Q: The target is a TfoX C-terminal domain-containing protein: MNSKRKLPTLSKRRKTLLNSPKNSGTEKFLSELSDLPNVGKVLERNLRQAGIETPEQLKRAGAKEAFLRIRLHADPDACLHMLYGIQGAIDGVPDKLLPDDIRQQLKAFYKTL

The starting antibody Fv, numbered sequentially along its heavy (HC) and light (LC) chains, is: VH: QVQLVQSGAEVKKPGASVKVSCKASGYTFTSFPINWMRQAPGQGLEWMGWINPFSGKTTYADKFQGRVTFTLDTSISTAYMELSRLRSDDTAVYYCARSALDRRLQFDYIGIWGQGTLVTVSS VL: DVVMTQSPLSLPVTLGQPASISCRSSQSLLFFGGIQVLHWYLQKPGQSPQLLIYLASNRASGVPDRFSGSGSGTDFTLKISRVEAEDVGVYYCMQGLHFPRTFGQGTKLEIK

Folding the sequences together gives this model.
Amino acid sequence: MNSKRKLPTLSKRRKTLLNSPKNSGTEKFLSELSDLPNVGKVLERNLRQAGIETPEQLKRAGAKEAFLRIRLHADPDACLHMLYGIQGAIDGVPDKLLPDDIRQQLKAFYKTL
Amino acid sequence: QVQLVQSGAEVKKPGASVKVSCKASGYTFTSFPINWMRQAPGQGLEWMGWINPFSGKTTYADKFQGRVTFTLDTSISTAYMELSRLRSDDTAVYYCARSALDRRLQFDYIGIWGQGTLVTVSS
Amino acid sequence: DVVMTQSPLSLPVTLGQPASISCRSSQSLLFFGGIQVLHWYLQKPGQSPQLLIYLASNRASGVPDRFSGSGSGTDFTLKISRVEAEDVGVYYCMQGLHFPRTFGQGTKLEIK
């Protein structure tokens, strides 16, 4: 499922890196989920309801775990597009720009659910 | 403090509908799902489903699909459960319940329950 | 649906003695990071259920340390080291990993 906010991303591609000025000097304590690409209001709320409140927590969980947590706690119908969005948020890229091999791995995982 | 206060007991005839309310206070209503359970007299607990107050998304246990509807009024932090085409075996205490979050484990669980609403279905 | 099976269903206990309740699930309750998604509730006479143990082994706030939970995968145990009069009621396990959420049948704890 794509984000309802229809982000081409919050930060377009040039703002997607964790090392942006907003993140690089204070990333341990001041980074927000909403600063990540693909993370709009809906995805941020889903992540928080799933117990994931920071970019650091999201990166540590990984996209597959985060997605399963969302299905458990916030949206049992979360779709493959949301999984792509989460992976893109972790990798600092818009979901459309995920490498094909990564997309195929995520799709294969999704099909086992 | 987090609190869920449910509407009062109801007596209904078979074939009718009932709507139970669950008013939340002490937290941001849209942050956690509301679960609905029931317990027939002298019986165990049964999960009916849940609703996400942020998105309005619902999940119903198959047993209740087609007869139960969960709705919200976020302006008054209230969830509703409506059960239609009531049968005598729908006589039960109905509970709403909210998740709590363990921040160390980063996982939620059902922790806070309403006081329950007795619904009696009799001819 | 995941079937949760409790044993025993009736548990008479002498005051001050230990008690143990078993809960078995028909599917694994193991989640990422070693999290076991199994909860225990106590319903005292005339009351709503109250949480005792969450995620297999974590005591809820205000729950005395005589209550402990353990187990993994499909087999879980609730223990009371010394039963007190206020422990009377029906104990339920619940799994939170699979939809629909499901409860065990309940174990009624009574003082002999």

A: However believable, the structures and binding effects here are computed, not measured.

Q: HC Ser31 makes a backbone hydrogen bond to target Gln49. What does HC Ser31Asp do?

A: It is predicted to strengthen binding, so this mutant becomes the template for further edits. Aspartate keeps the backbone bond and adds a salt bridge to target Arg45, the likely source of the gain.

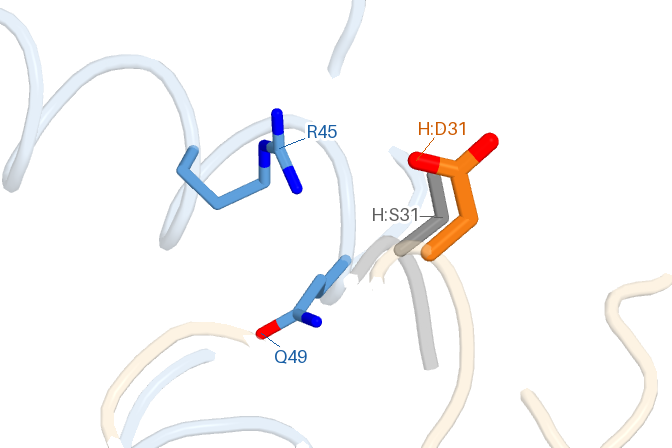
HC Ser31Asp beside target Arg45 and Gln49, with the old side chain gray, the new one orange and target residues blue. The close-ups each come from a single predicted structure, whose polar contacts are dashed; the text follows the consensus of the predictions, so the two can differ.

Q: In CDR-H2, HC Asn52 hydrogen-bonds to target Gln49 and the backbone of target Ala74. What about Asn52Trp?

A: It ranks lower. Tryptophan lies against target Arg45, Asn46, Gln49 and Ala74, but both hydrogen bonds go, as do the backbone bonds from HC Thr30 and Asp31 to target Gln49. Extra packing apparently cannot replace that polar network.

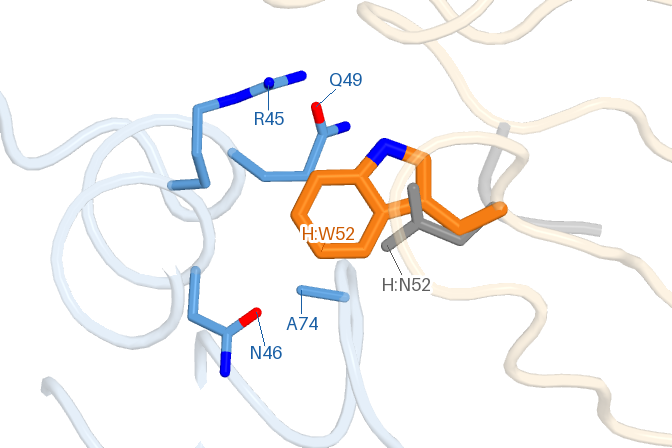
HC Asn52Trp with target Arg45, Asn46, Gln49 and Ala74.

Q: HC Asp108, in CDR-H3, touches and hydrogen-bonds to target His73. How does Asp108Asn fare?

A: The modelled interaction gets stronger, and the edit is kept. Asparagine still touches His73 but bonds instead to the backbone of target Gln49, while HC Trp50 gains contact with target Leu72. Unlike a carboxylate, an amide can donate a hydrogen bond to a backbone carbonyl, which probably helps.

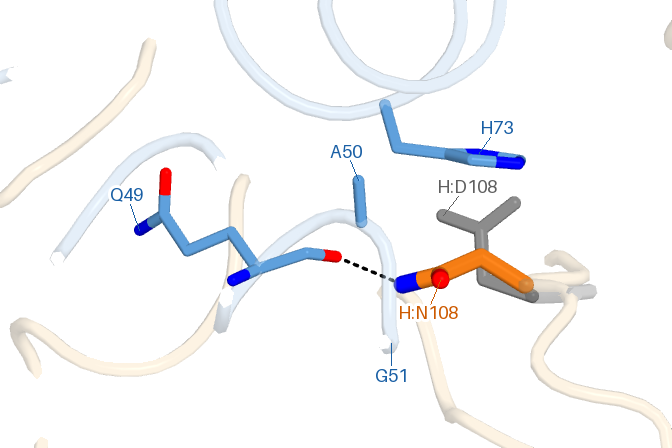
HC Asp108Asn with target Gln49, Ala50, Gly51 and His73.

Q: HC Gln106 rests against target Gly51 and Gln57, hydrogen-bonds to the Gly51 backbone, and bonds through its own backbone to target Arg69. What happens with Gln106Leu?

A: The calculation disfavors it. Leucine preserves the packing and the Arg69 bond, but its nonpolar side chain cannot bond to Gly51, a likely cost. HC Thr30 also loses a backbone bond to target Arg45.

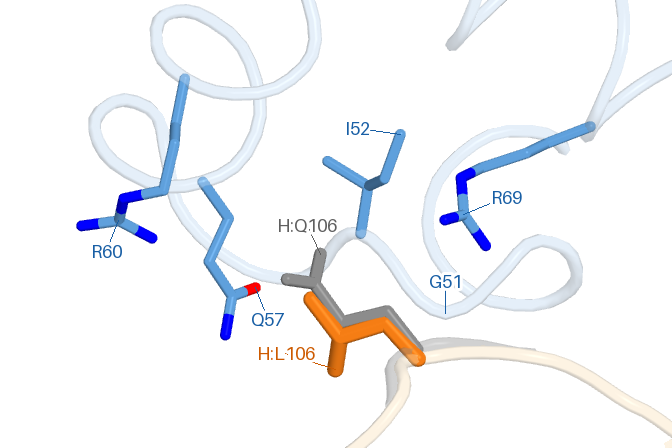
HC Gln106Leu with target Gly51, Gln57 and Arg69.

Q: And HC Gln106Pro, replacing that same glutamine?

A: It ranks far lower. No reliable bound arrangement emerges, so its contacts are unknown. Proline lacks the side-chain amide and restricts the backbone, which may distort CDR-H3.

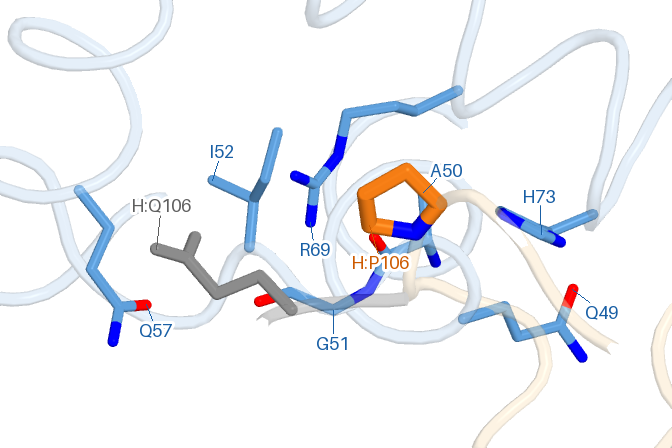
HC Gln106Pro laid onto the template's pose, with target Gly51, Gln57 and Arg69.

Q: Back at HC Asn52, with its bonds to target Gln49 and Ala74, what does Asn52Glu do?

A: It is predicted to weaken binding greatly. Glutamate bonds to Gln49 and forms a salt bridge with target Arg45, while HC Lys57 shifts its packing from target Asp75 to Asp77, adding another bridge. However, the Ala74 bond disappears, as does HC Thr30's backbone bond to Gln49. Tryptophan loses these too, suggesting that the short amide's fit matters more than added charge pairs.

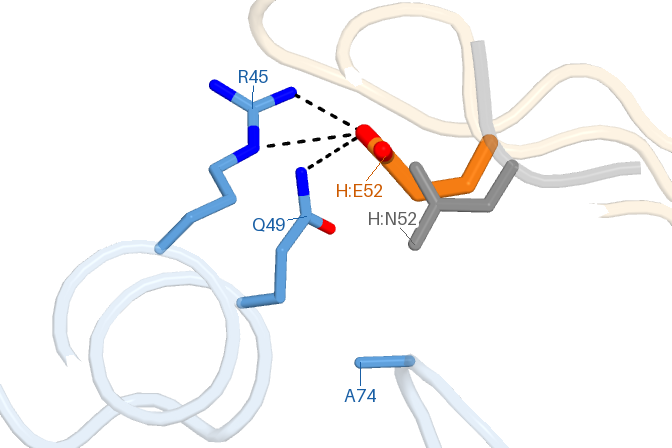
HC Asn52Glu with target Arg45, Gln49 and Ala74.

Q: HC Asn108 bonds to the target's Gln49 backbone and touches its His73. What about Asn108His?

A: This mutant is inferior by the score. Histidine keeps both contacts, so they don't explain the drop. HC Trp50 loses contact with target Leu72, perhaps because the larger ring shifts the fit.

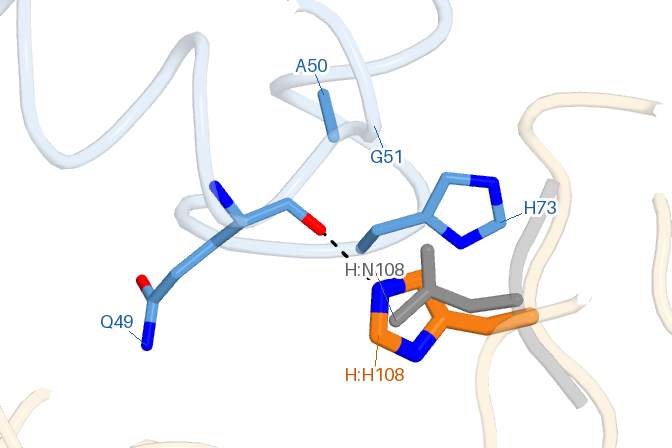
HC Asn108His with target Gln49 and His73.

Q: HC Thr58 only grazes target Asp77. How does Thr58His compare?

A: It ranks about level, and the template stays. Histidine just brushes target Pro76, consistent with a peripheral position. Contacts from HC Trp50 to target Leu72 and LC Phe99 to target Pro76 lapse without evident cost.

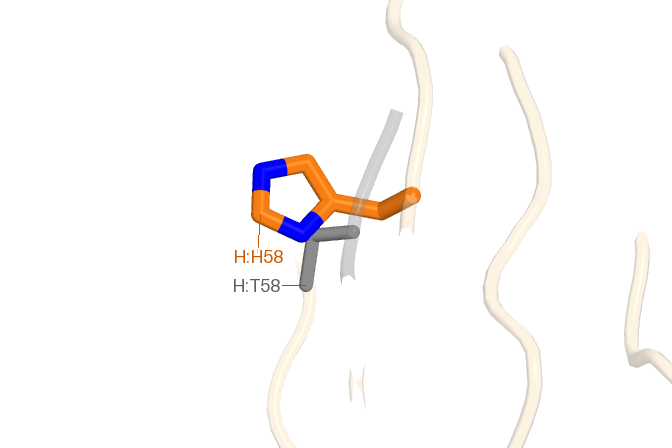
HC Thr58His, with no target residue near enough to draw.

Q: HC Trp50 lies against target Leu72, His73, Ala74 and Pro76. What does Trp50Phe do?

A: Predicted binding hardly changes, so tryptophan stays. Phenylalanine keeps all those contacts except Leu72, and HC Phe54 picks up target Lys41. A smaller aromatic ring seems sufficient.

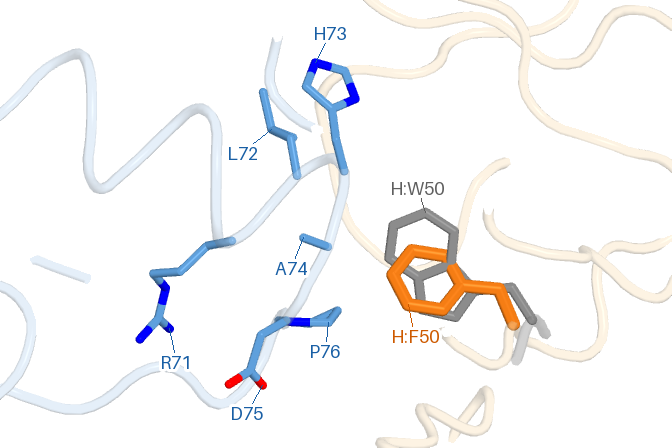
HC Trp50Phe with target Leu72, His73, Ala74 and Pro76.

Q: LC Gly96, in CDR-L3, scarcely reaches target Leu72. What about Gly96Ile?

A: The calculation has no clear preference, and glycine remains. Isoleucine only skims target Leu72 and His73, probably burying little surface. HC Gln106 gains a hydrogen bond to target Gln57, with no apparent benefit.

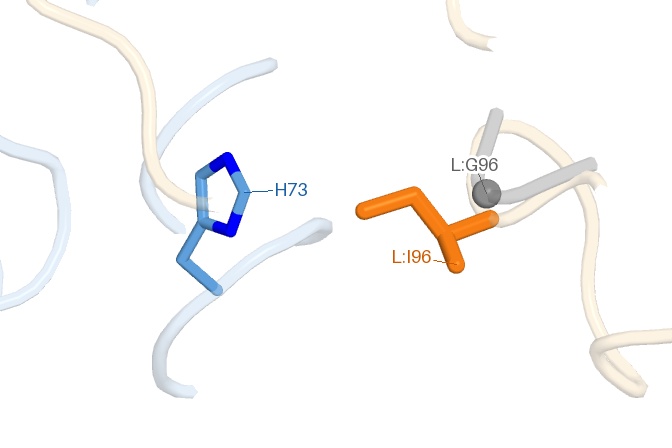
LC Gly96Ile with target His73.

Q: HC Gln106 still contacts target Gly51, Gln57 and Arg69. How does Gln106Thr fare?

A: The modelled interaction gets weaker. Threonine keeps the backbone bond to Arg69 and adds another hydrogen bond to it, but loses Gly51 and Gln57. Together with leucine and proline, this suggests the position needs both glutamine's reach and its polar tip.

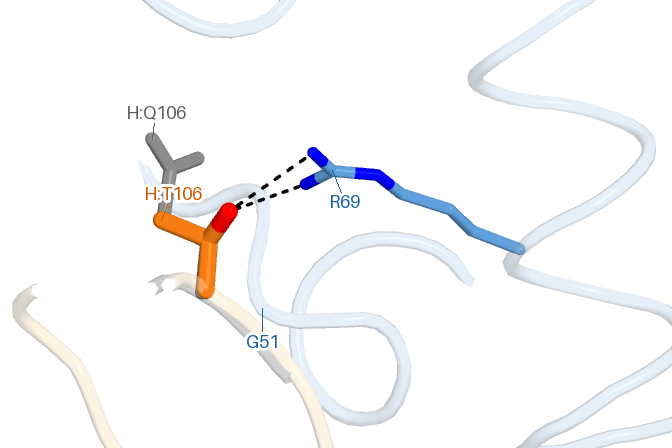
HC Gln106Thr with target Gly51 and Arg69, the old binder laid onto the new pose.

Q: What does HC Asn108Leu do, where asparagine meets target Gln49 and His73?

A: It is strongly disfavored by the calculation. Leucine sits against target Ala50 and His73 but cannot bond to the Gln49 backbone. HC Asp31 also loses its backbone bond to Gln49, and HC Trp50 its contact with target Leu72. A compact, neutral hydrogen-bond donor seems to fit best: aspartate and leucine lack the donor, and histidine is bulkier.

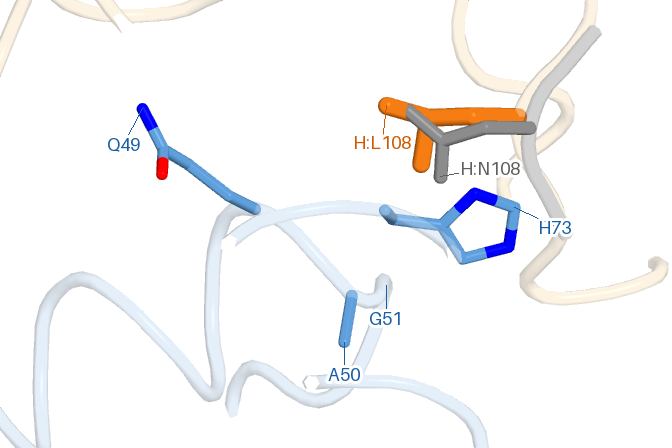
HC Asn108Leu with target Gln49, Ala50 and His73.

Q: HC Ser99, in CDR-H3, has no lasting contact with the target. What about Ser99Phe?

A: It ranks higher and becomes the template. The ring settles against target His73. HC Asn108 now hydrogen-bonds to that histidine, HC Gln106 bonds to target Gln57, and HC Phe107 reaches target Arg69, although HC Asp31 loses its backbone bond to target Gln49. The ring plausibly fills a gap and steadies the loop.

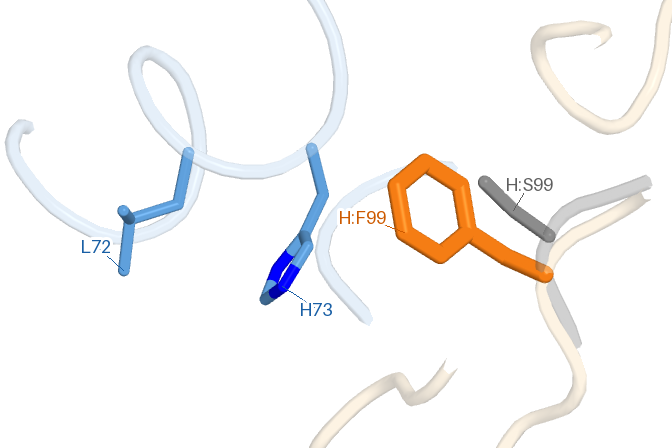
HC Ser99Phe with target Leu72 and His73.

Q: HC Asp31 retains its salt bridge to target Arg45. What happens on reverting it with Asp31Ser?

A: The ranking is essentially unchanged, so aspartate stays. Serine makes only glancing contact with target Arg45 and Gln49. The bridge seems to matter less in this template, perhaps because CDR-H3 now contributes more.

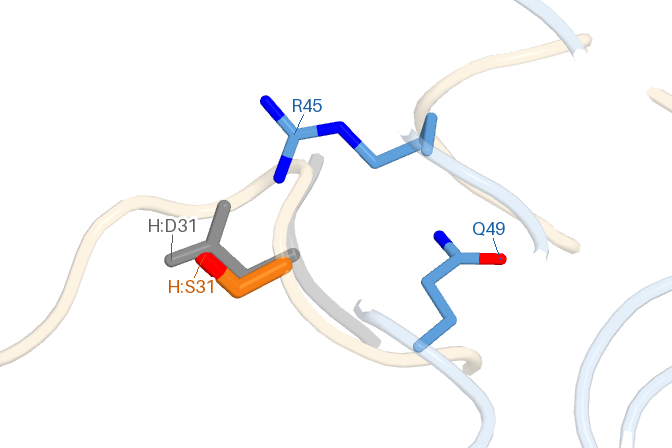
HC Asp31Ser with target Arg45 and Gln49.

Q: HC Phe99 rests on target His73. What does Phe99Gly do?

A: It is predicted to weaken binding sharply. Glycine makes no stable target contact. HC Asn108 loses its bond to His73, HC Phe107 its contact with target Arg69, and HC Thr59 its contact with target Pro76. Removing the ring probably reopens the gap, and glycine may also loosen the loop.

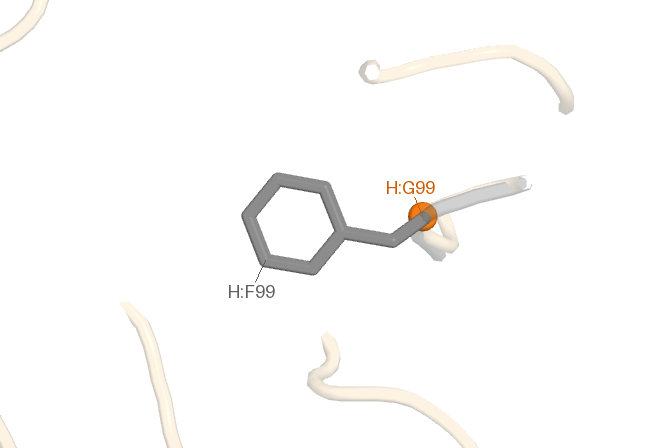
HC Phe99Gly, the old binder laid onto the new pose, with no target residue near enough to draw.

Q: Which design is best overall?

A: HC Ser31Asp/Ser99Phe/Asp108Asn ranks far above the start, with a confidently predicted interface. Its sequence is: VH: QVQLVQSGAEVKKPGASVKVSCKASGYTFTDFPINWMRQAPGQGLEWMGWINPFSGKTTYADKFQGRVTFTLDTSISTAYMELSRLRSDDTAVYYCARFALDRRLQFNYIGIWGQGTLVTVSS VL: DVVMTQSPLSLPVTLGQPASISCRSSQSLLFFGGIQVLHWYLQKPGQSPQLLIYLASNRASGVPDRFSGSGSGTDFTLKISRVEAEDVGVYYCMQGLHFPRTFGQGTKLEIK

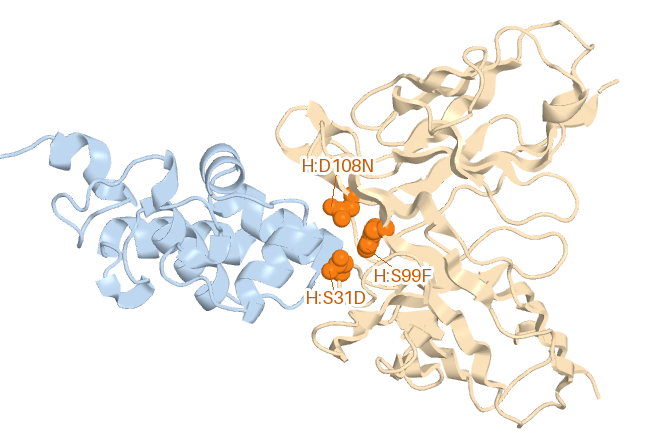
The final complex, target pale blue and binder pale orange, with the HC Ser31Asp/Ser99Phe/Asp108Asn side chains as orange spheres.

Q: What does this target want from a binder?

A: The predictions favor aromatic and nonpolar packing around target Leu72, His73 and Pro76. HC Phe99 and an aromatic at HC 50 supply it, alongside the unedited HC Phe107 and LC Phe31, Leu97 and Phe99.

They also favor neutral amides that reach the target's backbone: HC Asn52 to Ala74, HC Gln106 to Gly51, and HC Asn108 to Gln49. Salt bridges join HC Asp31, Lys57 and Arg103 to target Arg45, Asp75 and Glu53 respectively, though the first appears dispensable once HC Phe99 is present and the others are untested.

The predictions argue against swapping those amides for charged, nonpolar or differently sized side chains, even when new contacts appear, and against proline at HC 106 or glycine at HC 99.